The target was a non-heme iron oxygenase ferredoxin subunit from Alphaproteobacteria.

Target sequence: MSRTGHVELWITVATQSKLAPGQILGLRIGDRHIAIYNVDGEYFATNNVCTHAFALLHEGYLDGHVIECPLHGGCFDIRNGEGLGAPIIHDLKTYETRIVGDDIQIRLPSE

Starting antibody Fv, with heavy (H:) and light (L:) chains each numbered sequentially: VH: EVQLVESGGGLVQPGGSLRLSCAASGFTYDNYQDHWVRQAPGKGLEWVAATKPGSGYTTYADSVKGRFTISADTSKNTAYLQMNSLRAEDTAVYYCARPVLYEGILRMYWGQGTLVTVSS VL: DIQMTQSPSSLSASVGDRVTITCRASQSISAVLAWYQQKPGKAPKLLIYSADTLESGVPSRFSGSRSGTDFTLTISSLQPEDFATYYCQQLLGPTTFGQGTKVEIK

Here is the predicted structure of the unmutated complex.
């Protein structure tokens, strides 16, 4: 949102009651497949498709801020999308999150 | 324009071997896999094998495990399928295909296919 | 592995008919599904990706939709060039296909 003519929007993706601590919600917004993670009441968002095995991350295993792909065991840090060693060679895209009232929101580019 | 071109098909006897190649051109995306998909005459599409080049990830359909080996040479932008211990039921058109992950969207690009006939 | 159940296996239709083909996934695949058209002797041609997004150059009479794990390809008004076999594919690894639907002239 820092560039001229580029607009980013906050989009409600779920209410807090829909995503308990330790759970992951997979959803689609436009063409984007997004995973929303609840880590002890703090929310994070990444692309939902593992860059390695092309599996859905919301079906994976969340431990702290680490998401493990359910198919081949590749791991990512959900805070910044960084792949955590072999076999990962491509990072995840992440999205900013916030809470407004009961709404979990993520920030998406309009373009 | 993206293009995938298969080669190496032909007639082979049961128990024989063939090596298929898939040359890719026009790809600018870096997050992809190389796949082989086959179609027996008059039948549907059957996935055979996949690899993510550079990662060590390989996976095979149960019908070909132990007999087929997928590989890739990223410097040549080429994938291979080594087919050993061929059986009559392996007779098919073999397509290479390349799923690409871009901006969270998966889509697959296809070659035109190469025919493998396994017959006495 | 994720099973794709496609129906019907064949159908007969006339030019101008509305045609509906369905695929059901055995588990959630989000919208990571493609539809293909295949004519005899040709490679599959991509029609729709991400369940509902038309590939460039594909006529607008083709559309895709999703409800949970149920996916639908619709041809709103069948044209002579649309007689072909159609396949769905889930693209999550390992990828799998529906068994195909042959659309024949009535």
């Amino acid at each position: 949102m820092s560039r001229t003519g580029h607009v980013e929007l906050w989009i409600t993706v779920a209410t807090q009651s829909k995503l308990a601590p330790g759970q992951i919600l997979g959803l689609r917004i436009g063409d984007r497949h997004i995973a929303i993670y609840n880590v002890d009441g703090e929310y994070f968002a990444t692309n939902n498709v593992c860059t390695h095995a092309f599996a859905l991350l919301h079906e994976g295993y969340l431990d702290g801020h680490v998401i493990e792909c359910p198919l081949h065991g590749g791991c990512f840090d959900i805070r910044n999308g960084e792949g955590l060693g072999a076999p990962i060679i491509h990072d995840l895209k992440t999205y900013e999150t916030r809470i407004v009232g009961d709404d979990i929101q993520i920030r998406l580019p309009s373009e | 324009e993206v293009q995938l071109v298969e080669s190496g098909g032909g007639l082979v006897q049961p128990g024989g071997s063939l090596r298929l190649s898939c040359a890719a051109s026009g790809f600018t995306y870096d997050n992809y896999q190389d796949h082989w998909v086959r179609q027996a005459p008059g039948k549907g599409l059957e996935w055979v094998a996949a690899t993510k080049p550079g990662s060590g990830y390989t996976t095979y359909a149960d019908s070909v495990k132990g007999r087929f080996t997928i590989s890739a040479d990223t410097s040549k932008n080429t994938a291979y399928l080594q087919m050993n211990s061929l059986r009559a039921e392996d007779t098919a058109v073999y397509y290479c295909a390349r799923p690409v992950l871009y901006e969270g969207i998966l889509r697959m690009y296809w070659g035109q296919g190469t025919l493998v006939t396994v017959s006495s | 592995d994720i099973q794709m159940t496609q129906s019907p296996s064949s159908l007969s239709a006339s030019v101008g008919d509305r045609v509906t083909i369905t695929c059901r996934a055995s588990q959630s695949i989000s919208a990571v599904l493609a539809w293909y058209q295949q004519k005899p002797g040709k490679a599959p041609k991509l029609l729709i990706y991400s369940a509902d997004t038309l590939e460039s150059g594909v006529p607008s009479r083709f559309s895709g939709s999703r409800s949970g794990t149920d996916f639908t390809l619709t041809i709103s008004s069948l044209q002579p060039e649309d007689f072909a076999t159609y396949y769905c594919q889930q693209l999550l690894g390992p990828t799998t296909f529906g068994q195909g639907t042959k659309v024949e002239i009535k």

All structures, and every gain, loss or absence of change described here, were computed rather than measured.

## Variant 1

H:Glu103Asp improved predicted binding over the starting design. The glutamate, in CDR-H3, had only grazed target Asn47 and Lys93. Aspartate lay against target Arg32 and Lys93, forming a salt bridge with Arg32 and a hydrogen bond to Tyr95. The shorter side chain probably placed the same charge better within this basic patch, and the variant became the incumbent.

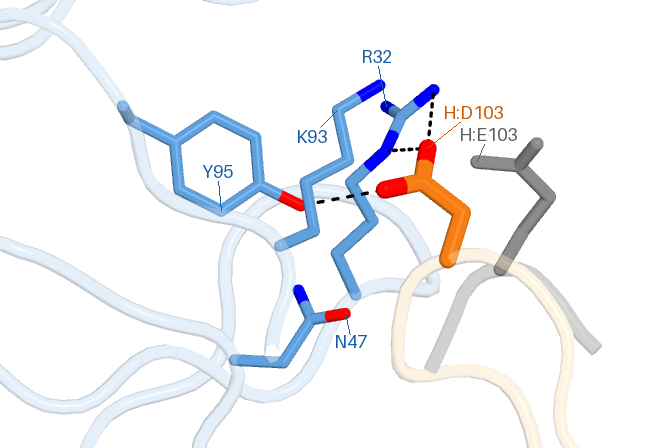
H:Glu103Asp, with the old side chain in gray, the new one in orange, and target Arg32, Asn47, Lys93 and Tyr95 in blue. The close-ups each come from a single predicted structure, whose polar contacts are dashed; some don't hold up in repeat predictions, and the text doesn't count them.

## Variant 2

H:Tyr32Thr/H:Leu106Pro scored far below the incumbent and was discarded. H:Tyr32 in CDR-H1 had made no consistent contact, whereas H:Leu106 in CDR-H3 had rested on target Phe54. The variant could not be placed reliably on the target. Proline may have distorted CDR-H3, or the tyrosine may have supported the antibody's own fold.

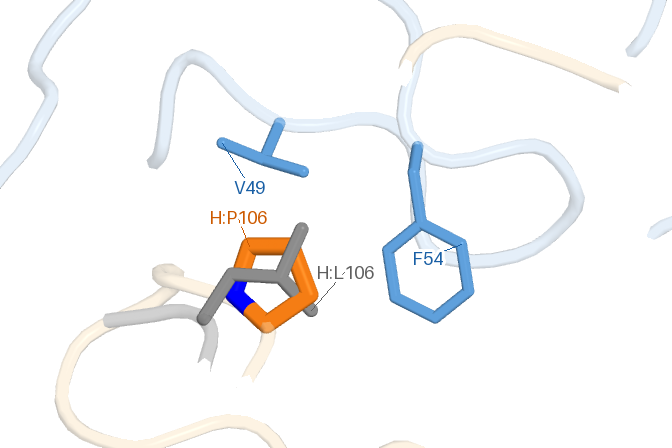
H:Leu106Pro beside target Val49 and Phe54.

## Variant 3

H:Tyr57Arg/H:Leu101Ile/H:Asp103Arg was strongly disfavored by the calculation and was dropped. In the incumbent, H:Tyr57 in CDR-H2 met target His52 and His72, while H:Leu101 in CDR-H3 covered target Val49, Thr51 and Phe54. No dependable binding geometry emerged. Repulsion of H:Arg103 by target Arg32 and Lys93 was a plausible cause, though inseparable from the other edits.

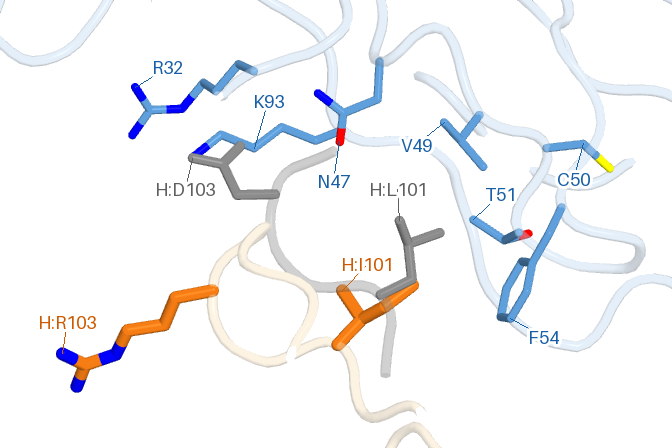
H:Leu101Ile/H:Asp103Arg superimposed on the incumbent's pose, near target Arg32, Val49, Phe54 and Lys93.

## Variant 4

H:Gly104Leu/H:Leu106Tyr/L:Ala31Leu was expected to reduce affinity greatly, so the incumbent stood. The backbone of H:Gly104 had hydrogen-bonded to target Asn47, H:Leu106 had touched target Phe54, and L:Ala31 had touched target Arg28. Every edit added bulk, suggesting crowding, but the modelled complex was too uncertain to confirm this.

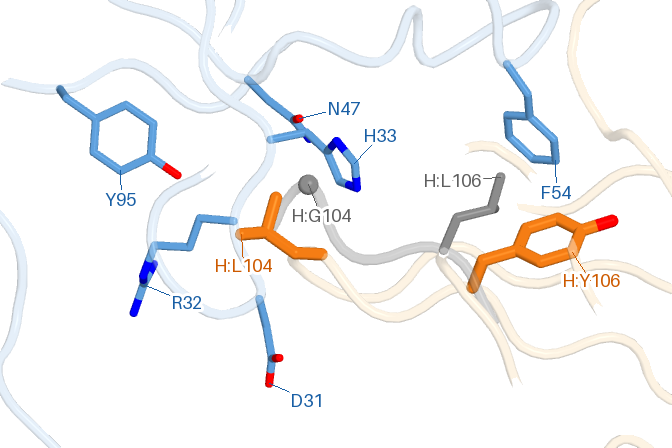
H:Gly104Leu/H:Leu106Tyr near target Arg32, His33, Asn47 and Phe54.

## Variant 5

L:Val32Phe left predicted binding essentially unchanged. Valine at this CDR-L1 position had contacted target His33, and the larger ring also reached Val49 and Leu56. H:Ser55 gained a hydrogen bond to target His52, but those from H:Asp103 to target Tyr95 and from H:Gly104 to target Asn47 disappeared. Gains and losses may have cancelled, and the variant was not adopted.

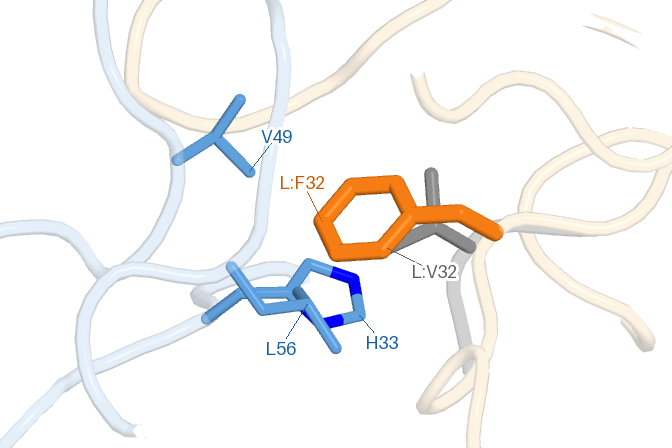
L:Val32Phe with target His33, Val49 and Leu56.

## Variant 6

With H:Pro99Leu/H:Gly104Ser, both in CDR-H3, the modelled interaction grew stronger. Leucine kept proline's contact with target Phe54. Serine replaced glycine's backbone bond to target Asn47 with a hydrogen bond to the backbone of target His33 and lay against both residues, while H:Asp103 took over bonding to Asn47. A small hydroxyl side chain seemed suited to this polar site, although neither edit was tested alone. Both were carried forward.

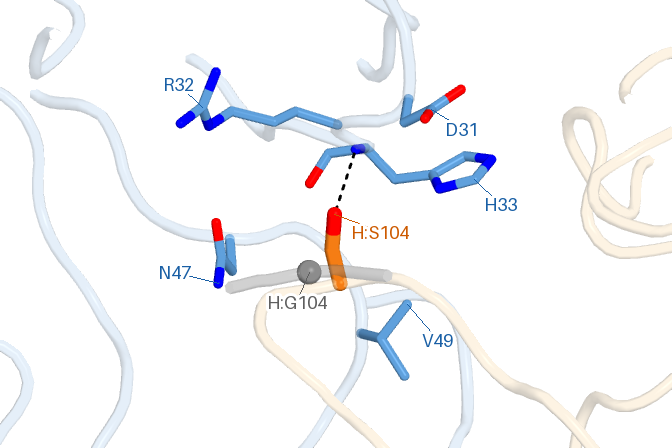
H:Gly104Ser among target Asp31, Arg32, His33 and Asn47.

## Variant 7

H:Gln33Ile/L:Val32Phe/L:Thr53Arg scored far above the incumbent and replaced it. In CDR-H1, isoleucine gave up glutamine's hydrogen bond to the backbone of target His52, but kept contact with Phe54 and added Ala53, a fitting match of nonpolar surfaces. L:Phe32 again spanned target His33, Val49 and Leu56.

In CDR-L2, threonine had only skimmed target Arg28 and Asp31. Arginine formed a salt bridge with target Asp31 and a hydrogen bond to the Gly30 backbone, despite approaching the positive Arg28. Since the phenylalanine alone had been neutral, the gain probably arose from the other edits or from the combination.

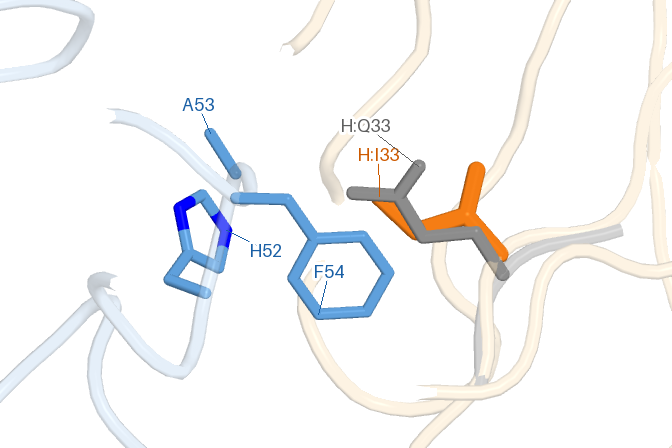
H:Gln33Ile beside target His52, Ala53 and Phe54.

## Variant 8

H:Leu101Met/H:Asp103Gln/L:Gln27Glu reduced predicted binding and was set aside. Methionine preserved leucine's contacts, and the CDR-L1 edit ended only a marginal approach to target Glu59. H:Gln103 bonded to target Asn47 through its backbone but lacked aspartate's salt bridges to target Arg32 and Lys93, making the lost charge the likeliest explanation.

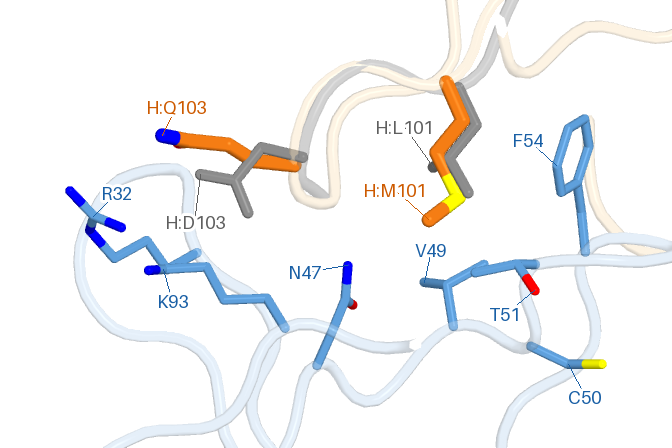
H:Leu101Met/H:Asp103Gln with target Arg32, Asn47, Val49, Phe54 and Lys93.

## Variant 9

H:Asn31Ala made the modelled interaction much weaker and was rejected. Alanine in CDR-H1 still touched target Thr51, Phe54 and His90, but could not reproduce asparagine's hydrogen bond to the Thr51 backbone. Bonds from H:Asp30 to target His90 and from the H:Asp103 side chain to target Asn47 also vanished, suggesting that the amide helped position the wider interface.

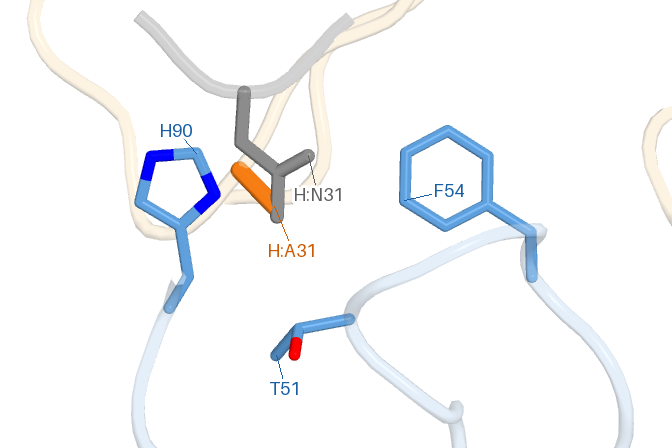
H:Asn31Ala near target Thr51, Phe54 and His90.

## Variant 10

L:Gln27Lys/L:Gly93Glu scored about level with the incumbent, which was retained. Lysine, like glutamine, hardly reached target Glu59. In CDR-L3, glutamate kept glycine's main-chain hydrogen bond with target Phe54 and added contact with Leu71. However, L:Pro94 lost that same leucine and H:Lys52 lost target Ile89, so packing appeared merely redistributed.

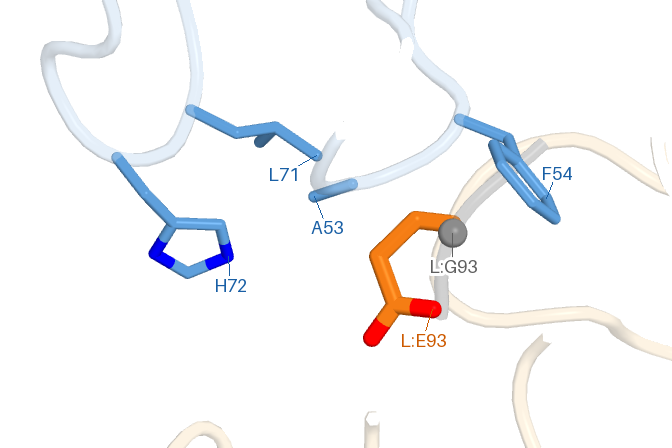
L:Gly93Glu with target Ala53, Phe54, Leu71 and His72.

## Variant 11

H:Gly54Glu/L:Ala31Asp was expected to enhance affinity, and both edits entered the incumbent. In CDR-H2, where glycine had only brushed target Ile89, glutamate reached target His90 and hydrogen-bonded to it, while H:Asp30 lost its bonds to that histidine. In CDR-L1, aspartate added a salt bridge to the contact alanine had made with target Arg28. H:Tyr57 also gained a hydrogen bond to target His72. Each carboxylate found a suitable partner, so either could have contributed.

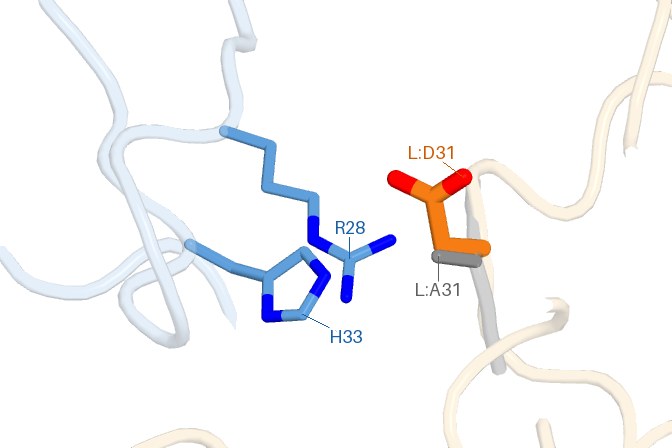
L:Ala31Asp beside target Arg28 and His33.

## Variant 12

H:Lys52Gly/H:Glu54Gly was disfavored by the calculation and was not kept. Removing the lysine erased its hydrogen bond to the target Thr51 backbone and its contact with His52, while removing the glutamate cost its bond to target His90. H:Ser55 and H:Tyr57 lost hydrogen bonds too, perhaps because the glycine-rich CDR-H2 became more flexible.

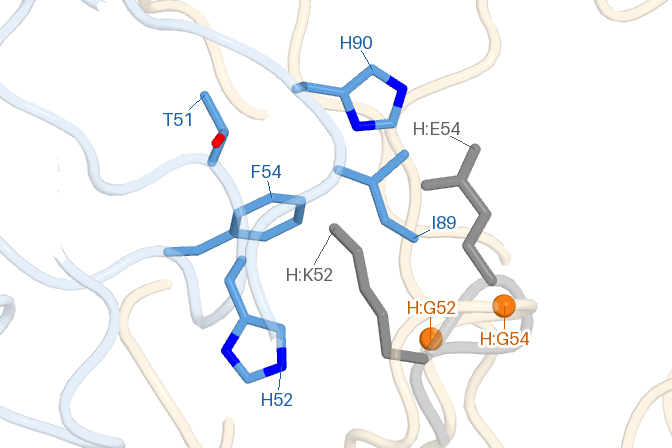
H:Lys52Gly/H:Glu54Gly near target Thr51, His52, Ile89 and His90.

## Variant 13

H:Asn31Met sharply reduced predicted binding, and asparagine stayed. Methionine lay against target Thr51 and His90 but lost the hydrogen bond to the Thr51 backbone and the contact with Phe54. The salt bridge from H:Asp103 to target Lys93 also broke. With both a small and a long nonpolar replacement disfavored, the position appeared to depend on the amide's hydrogen bonding.

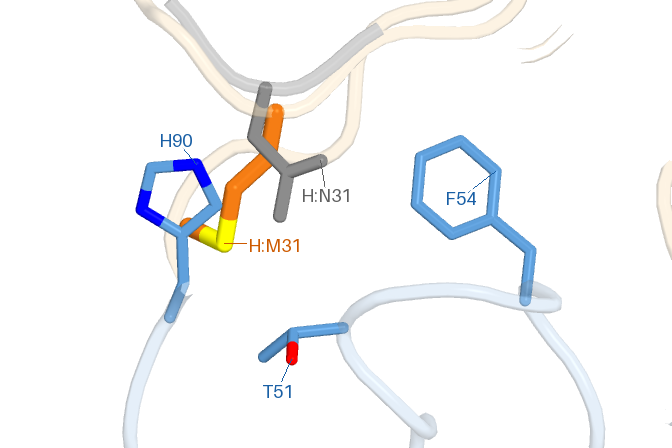
H:Asn31Met with target Thr51, Phe54 and His90.

## Variant 14

H:Asp30Gln/H:Leu106Ile scored below the incumbent and was dropped. The CDR-H1 residue remained at the fringe of target His90, and isoleucine, like leucine, met target Phe54. These contacts did not explain the decline, although the main-chain bond between L:Gly93 and target Phe54 was lost elsewhere.

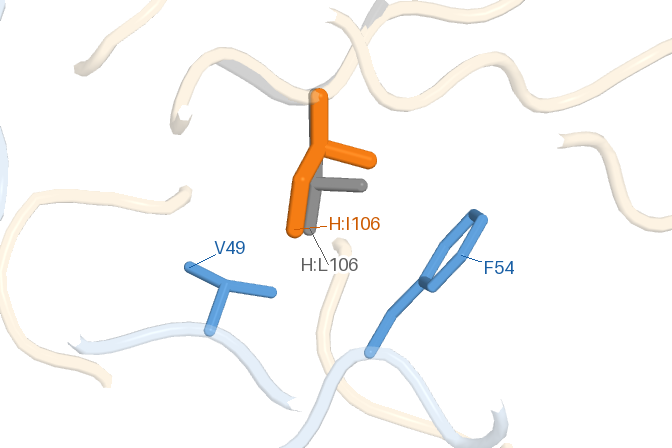
H:Leu106Ile beside target Val49 and Phe54.

## Variant 15

With H:Leu101Ala/L:Phe32Met, the modelled interaction became far weaker, leaving the incumbent in place. Alanine retained target Phe54 but no longer reached Val49 or Thr51, and methionine retained target His33 but lost Val49 and Leu56. Together the edits withdrew nonpolar cover around target Val49, which H:Ser104 now touched but presumably could not bury as well.

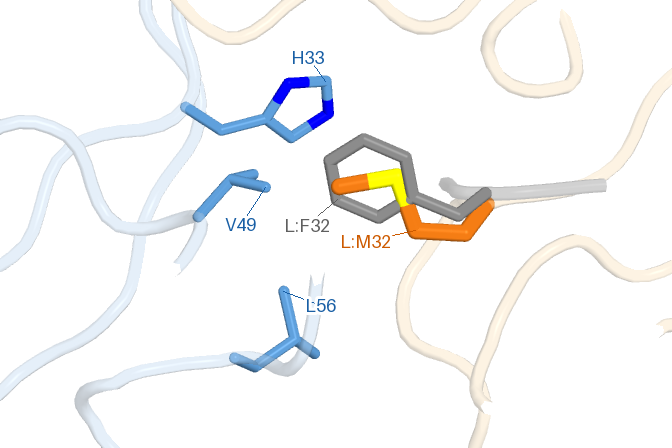
L:Phe32Met near target His33, Val49 and Leu56.

## Variant 16

H:Lys52Met/H:Leu101Pro was heavily disfavored by the calculation and was discarded. Methionine stayed against target His52 but lacked the amino group that had bonded to the Thr51 backbone. Proline kept target Phe54 and lost Val49 and Thr51. It may also have bent CDR-H3, since H:Asp103 no longer bonded to target Asn47.

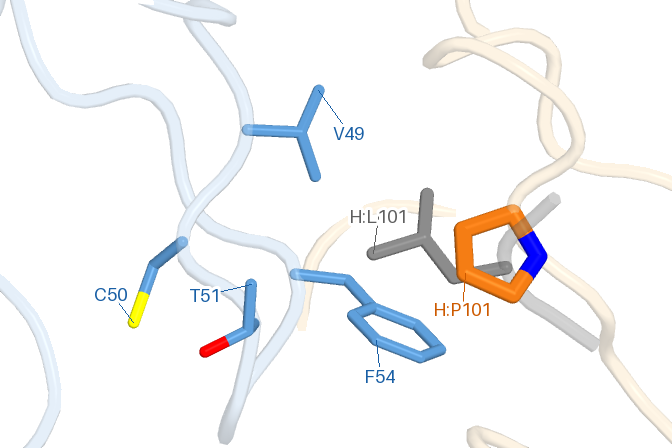
H:Leu101Pro with target Val49, Cys50, Thr51 and Phe54.

## The resulting design

Variant 11 was the best overall, scoring far above the starting design with a confidently predicted interface. It carried H:Gln33Ile/H:Gly54Glu/H:Pro99Leu/H:Glu103Asp/H:Gly104Ser and L:Ala31Asp/L:Val32Phe/L:Thr53Arg.

Final sequence: VH: EVQLVESGGGLVQPGGSLRLSCAASGFTYDNYIDHWVRQAPGKGLEWVAATKPESGYTTYADSVKGRFTISADTSKNTAYLQMNSLRAEDTAVYYCARLVLYDSILRMYWGQGTLVTVSS VL: DIQMTQSPSSLSASVGDRVTITCRASQSISDFLAWYQQKPGKAPKLLIYSADRLESGVPSRFSGSRSGTDFTLTISSLQPEDFATYYCQQLLGPTTFGQGTKVEIK

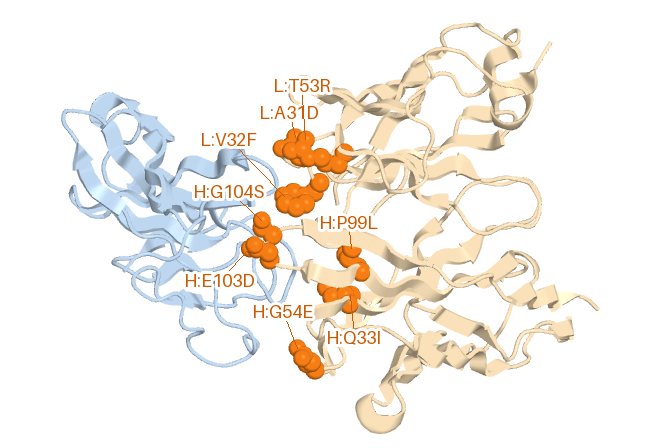
The final complex, with the target in pale blue, the binder in pale orange and side chains that differ from the start as orange spheres.

The predictions favored a nonpolar center ringed by well-placed polar groups. H:Ile33, H:Leu99, H:Leu101 and H:Leu106 gathered around target Phe54, with H:Leu101 and L:Phe32 covering target Val49, although the phenylalanine brought no gain alone. H:Asn31 and H:Lys52 donated hydrogen bonds to the target Thr51 backbone, the small H:Ser104 bonded to target His33, and H:Glu54 and H:Tyr57 engaged target His90 and His72, respectively. The favored charges largely complemented their surroundings: H:Asp103 faced target Arg32 and Lys93, L:Asp31 and L:Asp52 faced target Arg28, and L:Arg53 faced target Asp31.

Single edits gave the clearest preferences, for asparagine over nonpolar replacements at H:31 and aspartate over glutamate at H:103. On the less direct evidence of combined edits, the predictions favored keeping leucine at H:101 and H:106 and lysine at H:52, and avoiding a neutral or positive residue at H:103, bulk at H:104 and new prolines in CDR-H3.